Nanobody designs against a Pedobacter N-acetyltransferase

Target, N-acetyltransferase from Pedobacter: MIEVRFENNIAPVAFNLYDGGSKIGEMIVEITDGNLKVYHTEIDENQEGKGYAKKLMDAMINHCRTESLKVIPLCTYVALQFKRHPDVYNDIWNKDIKPSF

Starting nanobody, numbered sequentially along the chain: QVQLVESGGGLAQAGGSLRLSCAASGRTSSLKASAWFRQPPGKEREFVAAGIRIDGSTYYADSVKGRFTISRDNAKNTVYLQMNSLKPEDTAVYYCAAGFPEENDPESGYFYWGQGTQVTVSS

Co-folded model of the target and the binder:
């Protein structure tokens, strides 16, 4: 069974993709000041091409809409999805906030 | 899922040298950077050095610049910290780290960490 879990009780904070209890993908994030930064998105090499990155993204987007978070897309996958589908994501895409460290 | 294992720590005299190694395994091909941090006794963990994989850029804390060198052996998937001209102040647990730092912020964005290796420098 394919599922995404948001795991925020151990480092790194991530949306993790599972197939029957085996982790096969991850989206590593950091949440601060009402923003969710997406640092990295990865699917196991042997699981690519099955729409699994989209499952991670949909879970992250649903979480952000539910929690009123804006998304800072630091990884290539999410940035590309935002650029390709602005009508879908414009409500949560933080284009104007630079990362603060 | 990346595992990092440090080695090469130990006891050195002031003015001496040590070379730390960090062997990486797992999903390492997507990592953007490797770094070394250290935690001196009774102090917060602090940045030491970072190496960016795509362009080879390196970054150093001011306290170690000119004395320490970070390098990488791609064939062995191993990152090194060459520590020369050691001082008692370099005494710390040294941690290898890897991750996805942002452009122009080489000190943050590290999500995979080793267990650490002790370096002790006596006067």
């Amino acid at each position: 069974m394919i599922e995404v879990r948001f795991e925020n009780n151990i480092a790194p904070v991530a949306f993790n993709l599972y197939d029957g209890g085996s982790k096969i993908g991850e989206m590593i994030v950091e949440i601060t000041d009402g923003n969710l930064k997406v640092y990295h998105t990865e699917i196991d090499e042997n699981q690519e091409g099955k729409g699994y990155a989209k499952k991670l993204m949909d879970a992250m987007i649903n979480h952000c809409r539910t929690e009123s978070l804006k998304v800072i897309p630091l990884c290539t996958y999410v940035a590309l999805q935002f650029k390709r589908h602005p009508d879908v994501y414009n409500d949560i895409w933080n284009k104007d906030i630079k990362p603060s460290f | 899922q990346v595992q990092l294992v440090e080695s090469g720590g130990g006891l050195a005299q002031a003015g001496g040298s040590l070379r730390l190694s960090c062997a990486a395994s797992g999903r390492t091909s997507s990592l953007k950077a490797s770094a070394w941090f250290r935690q001196p006794p009774g102090k917060e963990r602090e940045f030491v050095a970072a190496g960016i994989r795509i362009d080879g850029s390196t970054y150093y804390a001011d306290s170690v610049k000119g004395r320490f060198t970070i390098s990488r052996d791609n064939a062995k998937n191993t990152v090194y910290l060459q520590m020369n001209s050691l001082k008692p102040e370099d005494t710390a647990v040294y941690y290898c780290a890897a991750g996805f730092p942002e452009e122009n912020d080489p000190e943050s964005g590290y999500f995979y960490w080793g267990q650490g290796t002790q370096v002790t420098v006596s006067s």

All structures and effects on binding are a prediction model's presumably reasonable guesses, and none is measured.

1. In the starting nanobody's CDR3, Phe100 changes to Leu, Phe111 to Tyr and Tyr112 to His. Phe100 rests on target Ile28 and His40, Phe111 covers target Pro12, Ile28 and Tyr39, and Tyr112 hydrogen-bonds to target Glu26. With these changes, predicted binding is greatly weakened. No reliable complex emerges, possibly because the packing around Ile28 is disturbed.

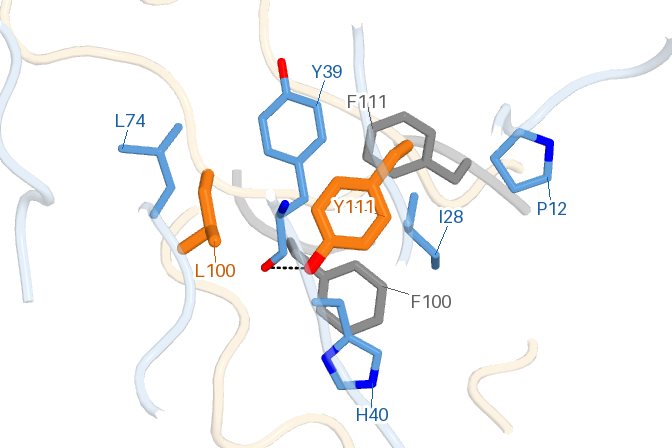
Phe111 to Tyr and Phe100 to Leu (old side chains gray, new orange) beside target Pro12, Ile28, Tyr39 and His40 (blue). Each close-up shows one of several predicted models, with close polar atoms joined by dashes; only those that persist from model to model count as bonds in the text.

2. Arg27 changes to Gln and Ser30 to Tyr in CDR1, with Glu102 to Leu and Asp105 to Trp in CDR3. Arg27 forms a salt bridge with target Asp44, Ser30 hydrogen-bonds to target His40 and Glu42, Glu102 touches target Leu74, and Asp105 has no stable partner. Predicted affinity falls far below the current lead's. The binding mode is uncertain; losing CDR1's polar contacts may contribute.

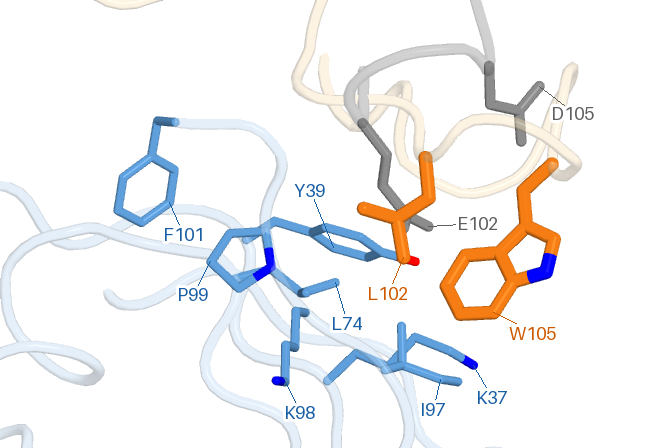
Glu102 to Leu and Asp105 to Trp, with target Leu74, Pro99 and Phe101.

3. Ser108, a CDR3 residue without lasting target contact, changes to Glu. This sequence is predicted to bind more tightly and becomes the current lead. Glu108 lies near the like-charged target Glu30, which does not explain the gain. The benefit may be indirect: binder Arg27 adds a salt bridge to target Glu42, and binder Glu102 gains hydrogen bonds to target Ser100.

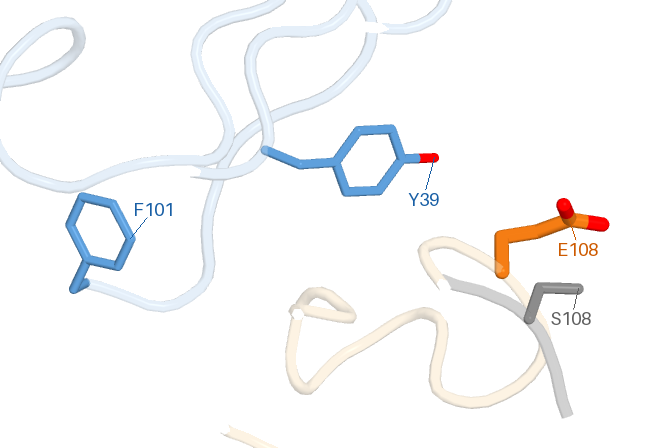
Ser108 to Glu, with target Tyr39 and Phe101.

4. Arg27 changes to Gly, Ser30 to His, Phe100 to Arg and CDR3's Asn104 to Asp. Arg27 pairs with target Glu42 and Asp44, and Ser30 bonds to Glu42. Phe100 contacts target Ile28, Tyr39 and His40, while Asn104 grazes target Lys98 and Ser100. When these changes enter the current lead, modelled binding weakens sharply. No dependable pose results, plausibly because salt bridges disappear and a charge replaces a packing ring.

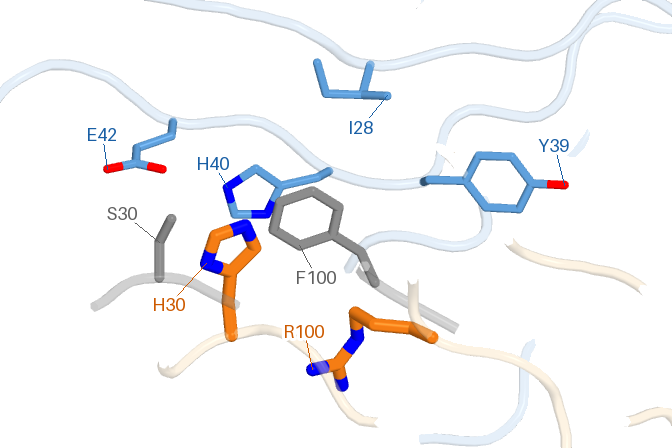
Phe100 to Arg and Ser30 to His, with target Ile28, Tyr39, His40 and Glu42.

5. Binder Phe111, lying against target Pro12, Ile28 and Tyr39, changes to Leu. Computed affinity declines steeply from the current lead. The nanobody cannot be placed with confidence. Leucine is also hydrophobic, so side-chain shape probably matters here.

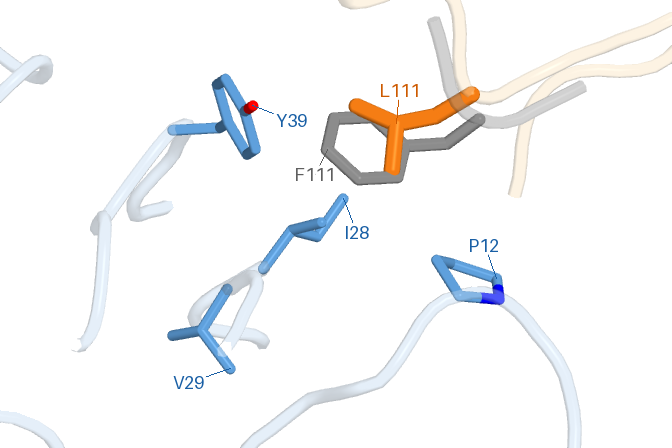
Phe111 to Leu, with target Pro12, Ile28 and Tyr39.

6. Phe100 changes to Trp, Glu102 to His and Tyr112 to Lys. Phe100 sits on target Ile28, Tyr39 and His40; Glu102 touches target Leu74 and Pro99 and bonds to Ser100; Tyr112 brushes target Pro12, Glu26 and Ile28. This sequence is expected to bind far more loosely. Its pose is unresolved, though tryptophan's bulk or loss of the glutamate's hydrogen bonds could be responsible.

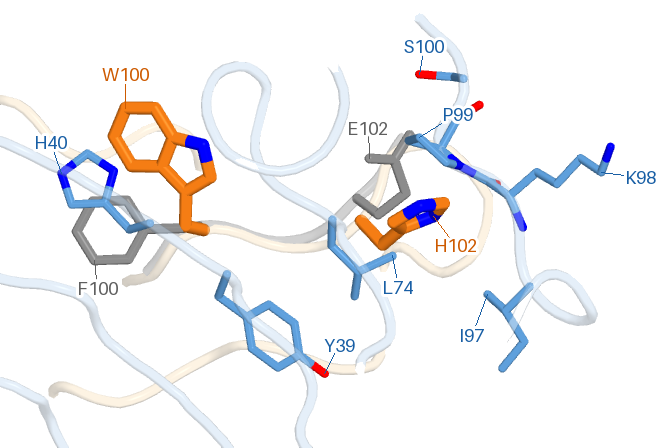
Glu102 to His and Phe100 to Trp, overlaid on the earlier pose, with target Tyr39, His40, Leu74 and Ser100.

7. Binder Ser30, hydrogen-bonded to target Glu42, changes to Tyr. With this change alone, predicted binding is much weaker. No convincing complex forms, suggesting that a large ring cannot fit where serine's short side chain reaches the carboxylate.

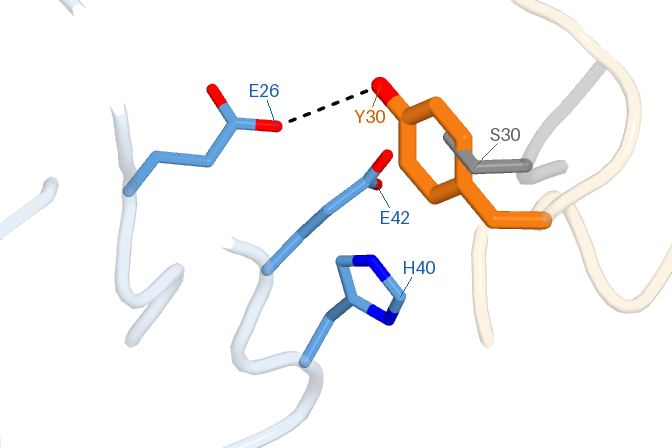
Ser30 to Tyr, with target Glu26, His40 and Glu42.

8. Ala33 in CDR1 changes to Gly, Asp105 to Asn and Phe111 to Val. Only Phe111 has steady target contacts, with Pro12, Ile28 and Tyr39. Predicted affinity improves, making this the current lead. Val111 keeps those contacts, while binder Glu108 trades its proximity to target Glu30 for a salt bridge with target Lys37. Compact, beta-branched valine may fit where leucine does not, but the accompanying changes could equally account for the gain.

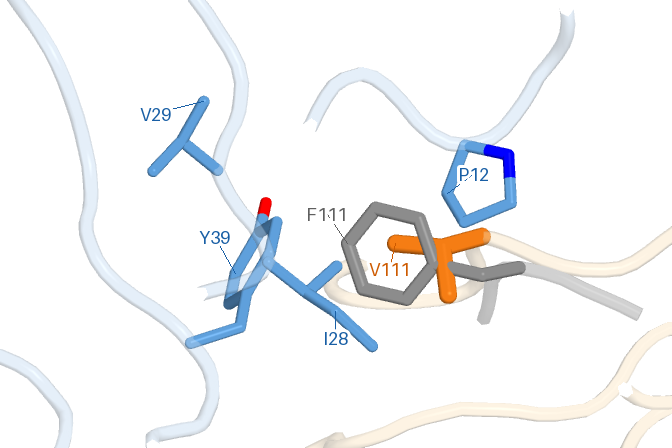
Phe111 to Val, with target Pro12, Ile28 and Tyr39.

9. Asp55 in CDR2 changes to Ser, with Glu102 to Phe, Asn104 to Asp and Pro106 to Val in CDR3. Glu102 contacts target Pro99 and bonds to Ser100, Asn104 skims target Lys98 and Ser100, and the others lack regular partners. This sequence is predicted to bind much more loosely. Phe102 meets only target Leu74, the other new residues make no stable contact, and binder Glu103 loses its hydrogen bond to target Ser100. Releasing the target's C-terminal loop is a likely cause.

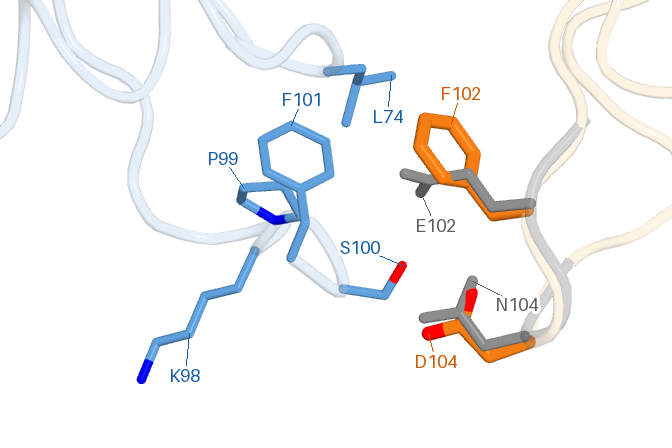
Glu102 to Phe and Asn104 to Asp, with target Leu74 and Lys98 through Phe101.

10. Ile54 in CDR2 changes to Glu, Asp55 to Ser, Glu102 to Leu and Pro106 to Val. Only Glu102 consistently engages the target, at Pro99 and Ser100. With these changes, modelled binding improves, and the design becomes the current lead. Leu102 nestles against target Leu74, Pro99 and Phe101. Binder Asn104 now hydrogen-bonds to the backbone of target Lys98 and rests on Ser100, although binder Glu103 loses its bond to that serine. Leucine plausibly suits this nonpolar cluster, but its contribution is not isolated.

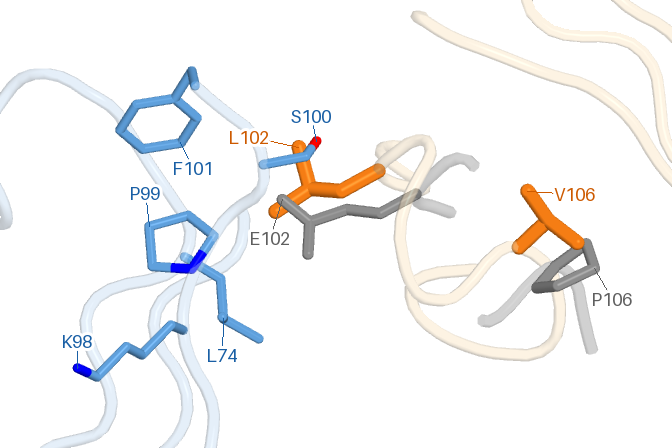
Glu102 to Leu and Pro106 to Val, with target Leu74, Pro99 and Phe101.

11. Gly33 changes back to Ala, Leu102 to Glu, Glu108 to Ser and Val111 to Phe. Gly33 has no steady partner; Leu102 contacts target Leu74, Pro99 and Phe101; Glu108 pairs with target Lys37; Val111 covers target Pro12, Ile28 and Tyr39. Computed affinity drops far below the current lead's. Phe111 keeps valine's partners, and Glu102 touches Leu74 and bonds to the target's Ser100 backbone. The Lys37 bridge disappears, as do binder Asn104's contacts and binder Phe100's contact with Tyr39. These losses probably add up.

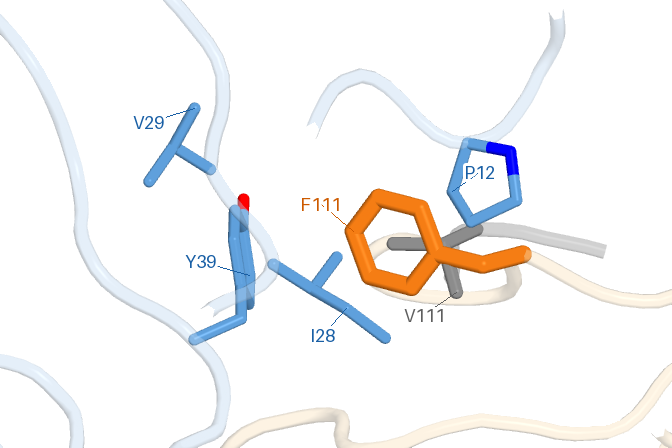
Val111 to Phe, with target Pro12, Ile28 and Tyr39.

12. Gly33 changes to Ala, Leu102 to Glu, Asn104 to Pro and Val111 to Phe. Asn104 holds target Lys98 and Ser100, and the others start as in design 11. This sequence is expected to bind far less tightly. Glu102 touches target Leu74 and bonds through its own backbone to target Ser100. Binder Pro104, Lys32 and Ile52 reach target Phe101, and binder Ser30 bonds to target His40. These additions apparently cannot replace leucine's packing or asparagine's hydrogen bond, which proline cannot donate.

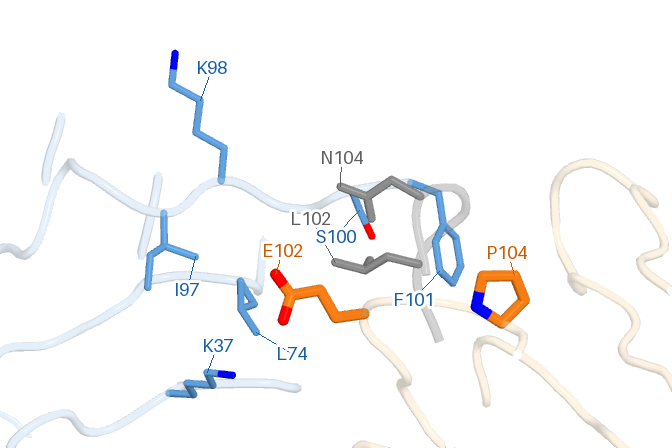
Leu102 to Glu and Asn104 to Pro, with the old binder overlaid on the new pose beside target Leu74, Lys98, Ser100 and Phe101.

13. Arg53, a CDR2 residue with no persistent target contact, changes to Lys. Predicted binding is essentially unchanged, and the current lead stays. Lysine also finds no partner, consistent with a charge-preserving swap outside the interface.

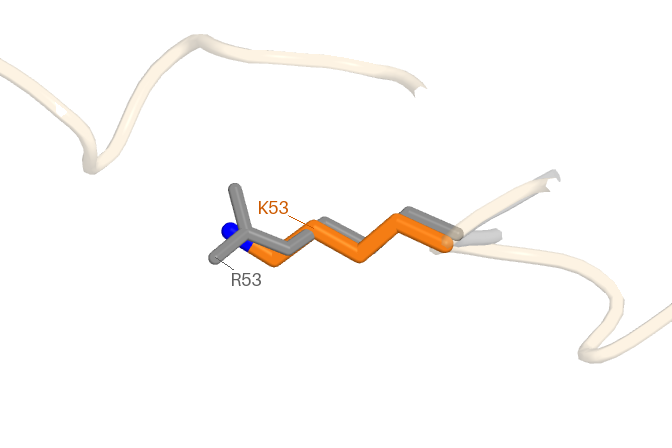
Arg53 to Lys, with no target residue near enough to draw.

14. Arg27 changes to Gln, Phe100 to Leu and CDR3's Gly109 to Arg. Arg27 bridges target Glu42 and Asp44, Phe100 lies on target Ile28, Tyr39 and His40, and Gly109 lightly touches Tyr39. Modelled affinity declines sharply from the current lead. No trustworthy pose emerges; lost salt bridges, reduced packing or crowding at position 109 could each contribute.

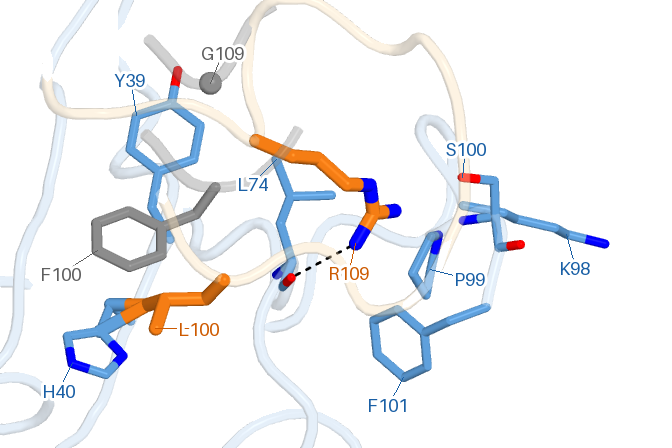
Phe100 to Leu and Gly109 to Arg, with target Tyr39, His40 and Leu74.

15. Arg27 changes to Trp, Asn104 to Thr and Tyr112 to Trp. Arg27 pairs with target Glu42 and Asp44, Asn104 holds target Lys98 and Ser100, and Tyr112 leans on target Pro12. This sequence is predicted to bind much more loosely. Trp112 still meets Pro12, but Trp27 and Thr104 have no stable partners, pointing to the missing polar interactions as the likely cost.

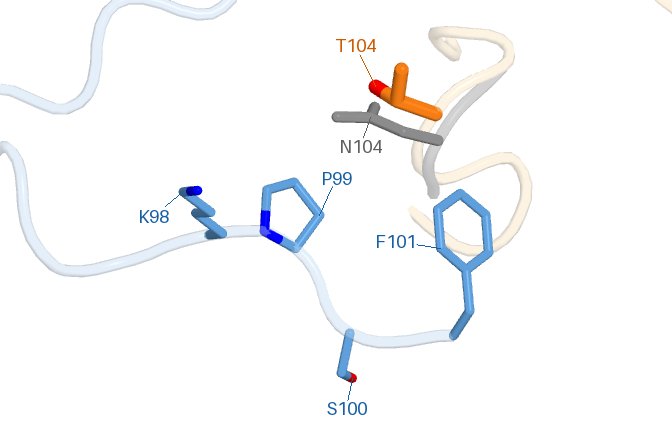
Asn104 to Thr, with target Lys98 through Phe101.

16. Phe100 changes to Leu, Glu103 to Phe, Asn104 to Leu and Tyr112 to Leu. Phe100 contacts target Ile28, Tyr39 and His40, Glu103 grazes target Ser100, and the others start as in design 15. When these changes enter the current lead, computed binding weakens greatly. The pose is uncertain, perhaps because aromatic packing and a hydrogen-bond donor are removed together.

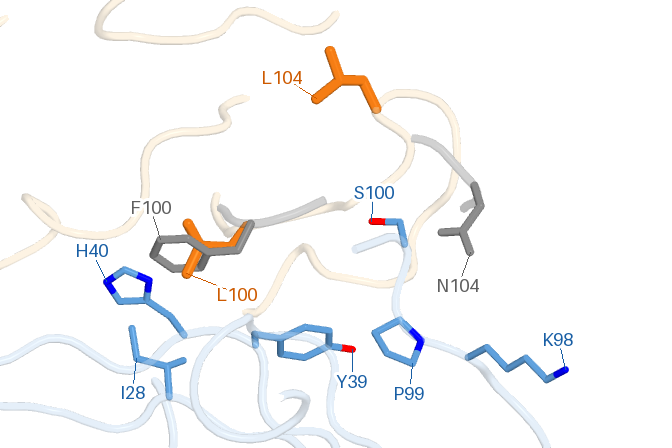
Phe100 to Leu and Asn104 to Leu, with target Ile28, Tyr39, His40 and Lys98.

Design 10 is the best overall and is predicted to bind far better than the start. It carries the changes from designs 3, 8 and 10.

Final sequence: QVQLVESGGGLAQAGGSLRLSCAASGRTSSLKGSAWFRQPPGKEREFVAAGIRESGSTYYADSVKGRFTISRDNAKNTVYLQMNSLKPEDTAVYYCAAGFPLENNVEEGYVYWGQGTQVTVSS

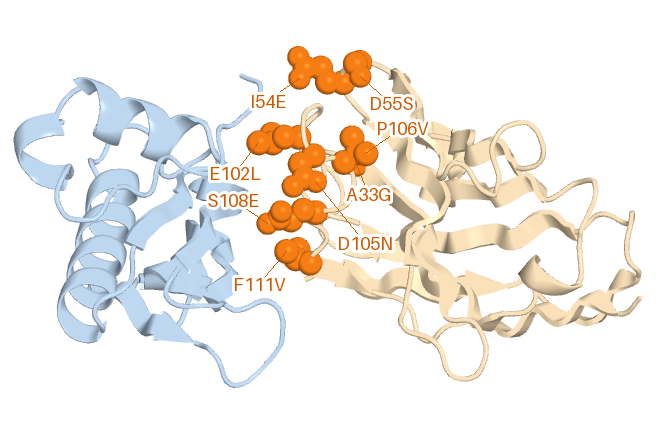
The final complex, with the target pale blue, the nanobody pale orange and side chains differing from the start as orange spheres.

The predictions favor a binder whose CDR3 covers two largely nonpolar target patches. Binder Phe100, Val111 and Tyr112 share the surface formed by Pro12, Ile28, Tyr39 and His40, while binder Leu102 meets Leu74, Pro99 and Phe101. Polar contacts complete the interface: positive Arg27 for target Glu42 and Asp44, small Ser30 for Glu42, the Asn104 amide for target Lys98's backbone, and negative Glu108 for target Lys37.

The clearest changes to avoid are Ser30 to Tyr and Phe111 to Leu, each predicted to be very damaging alone. Every design replacing binder Arg27, Phe100 or Asn104 also fares much worse, so the predictions favor keeping them, although those replacements always come with other changes.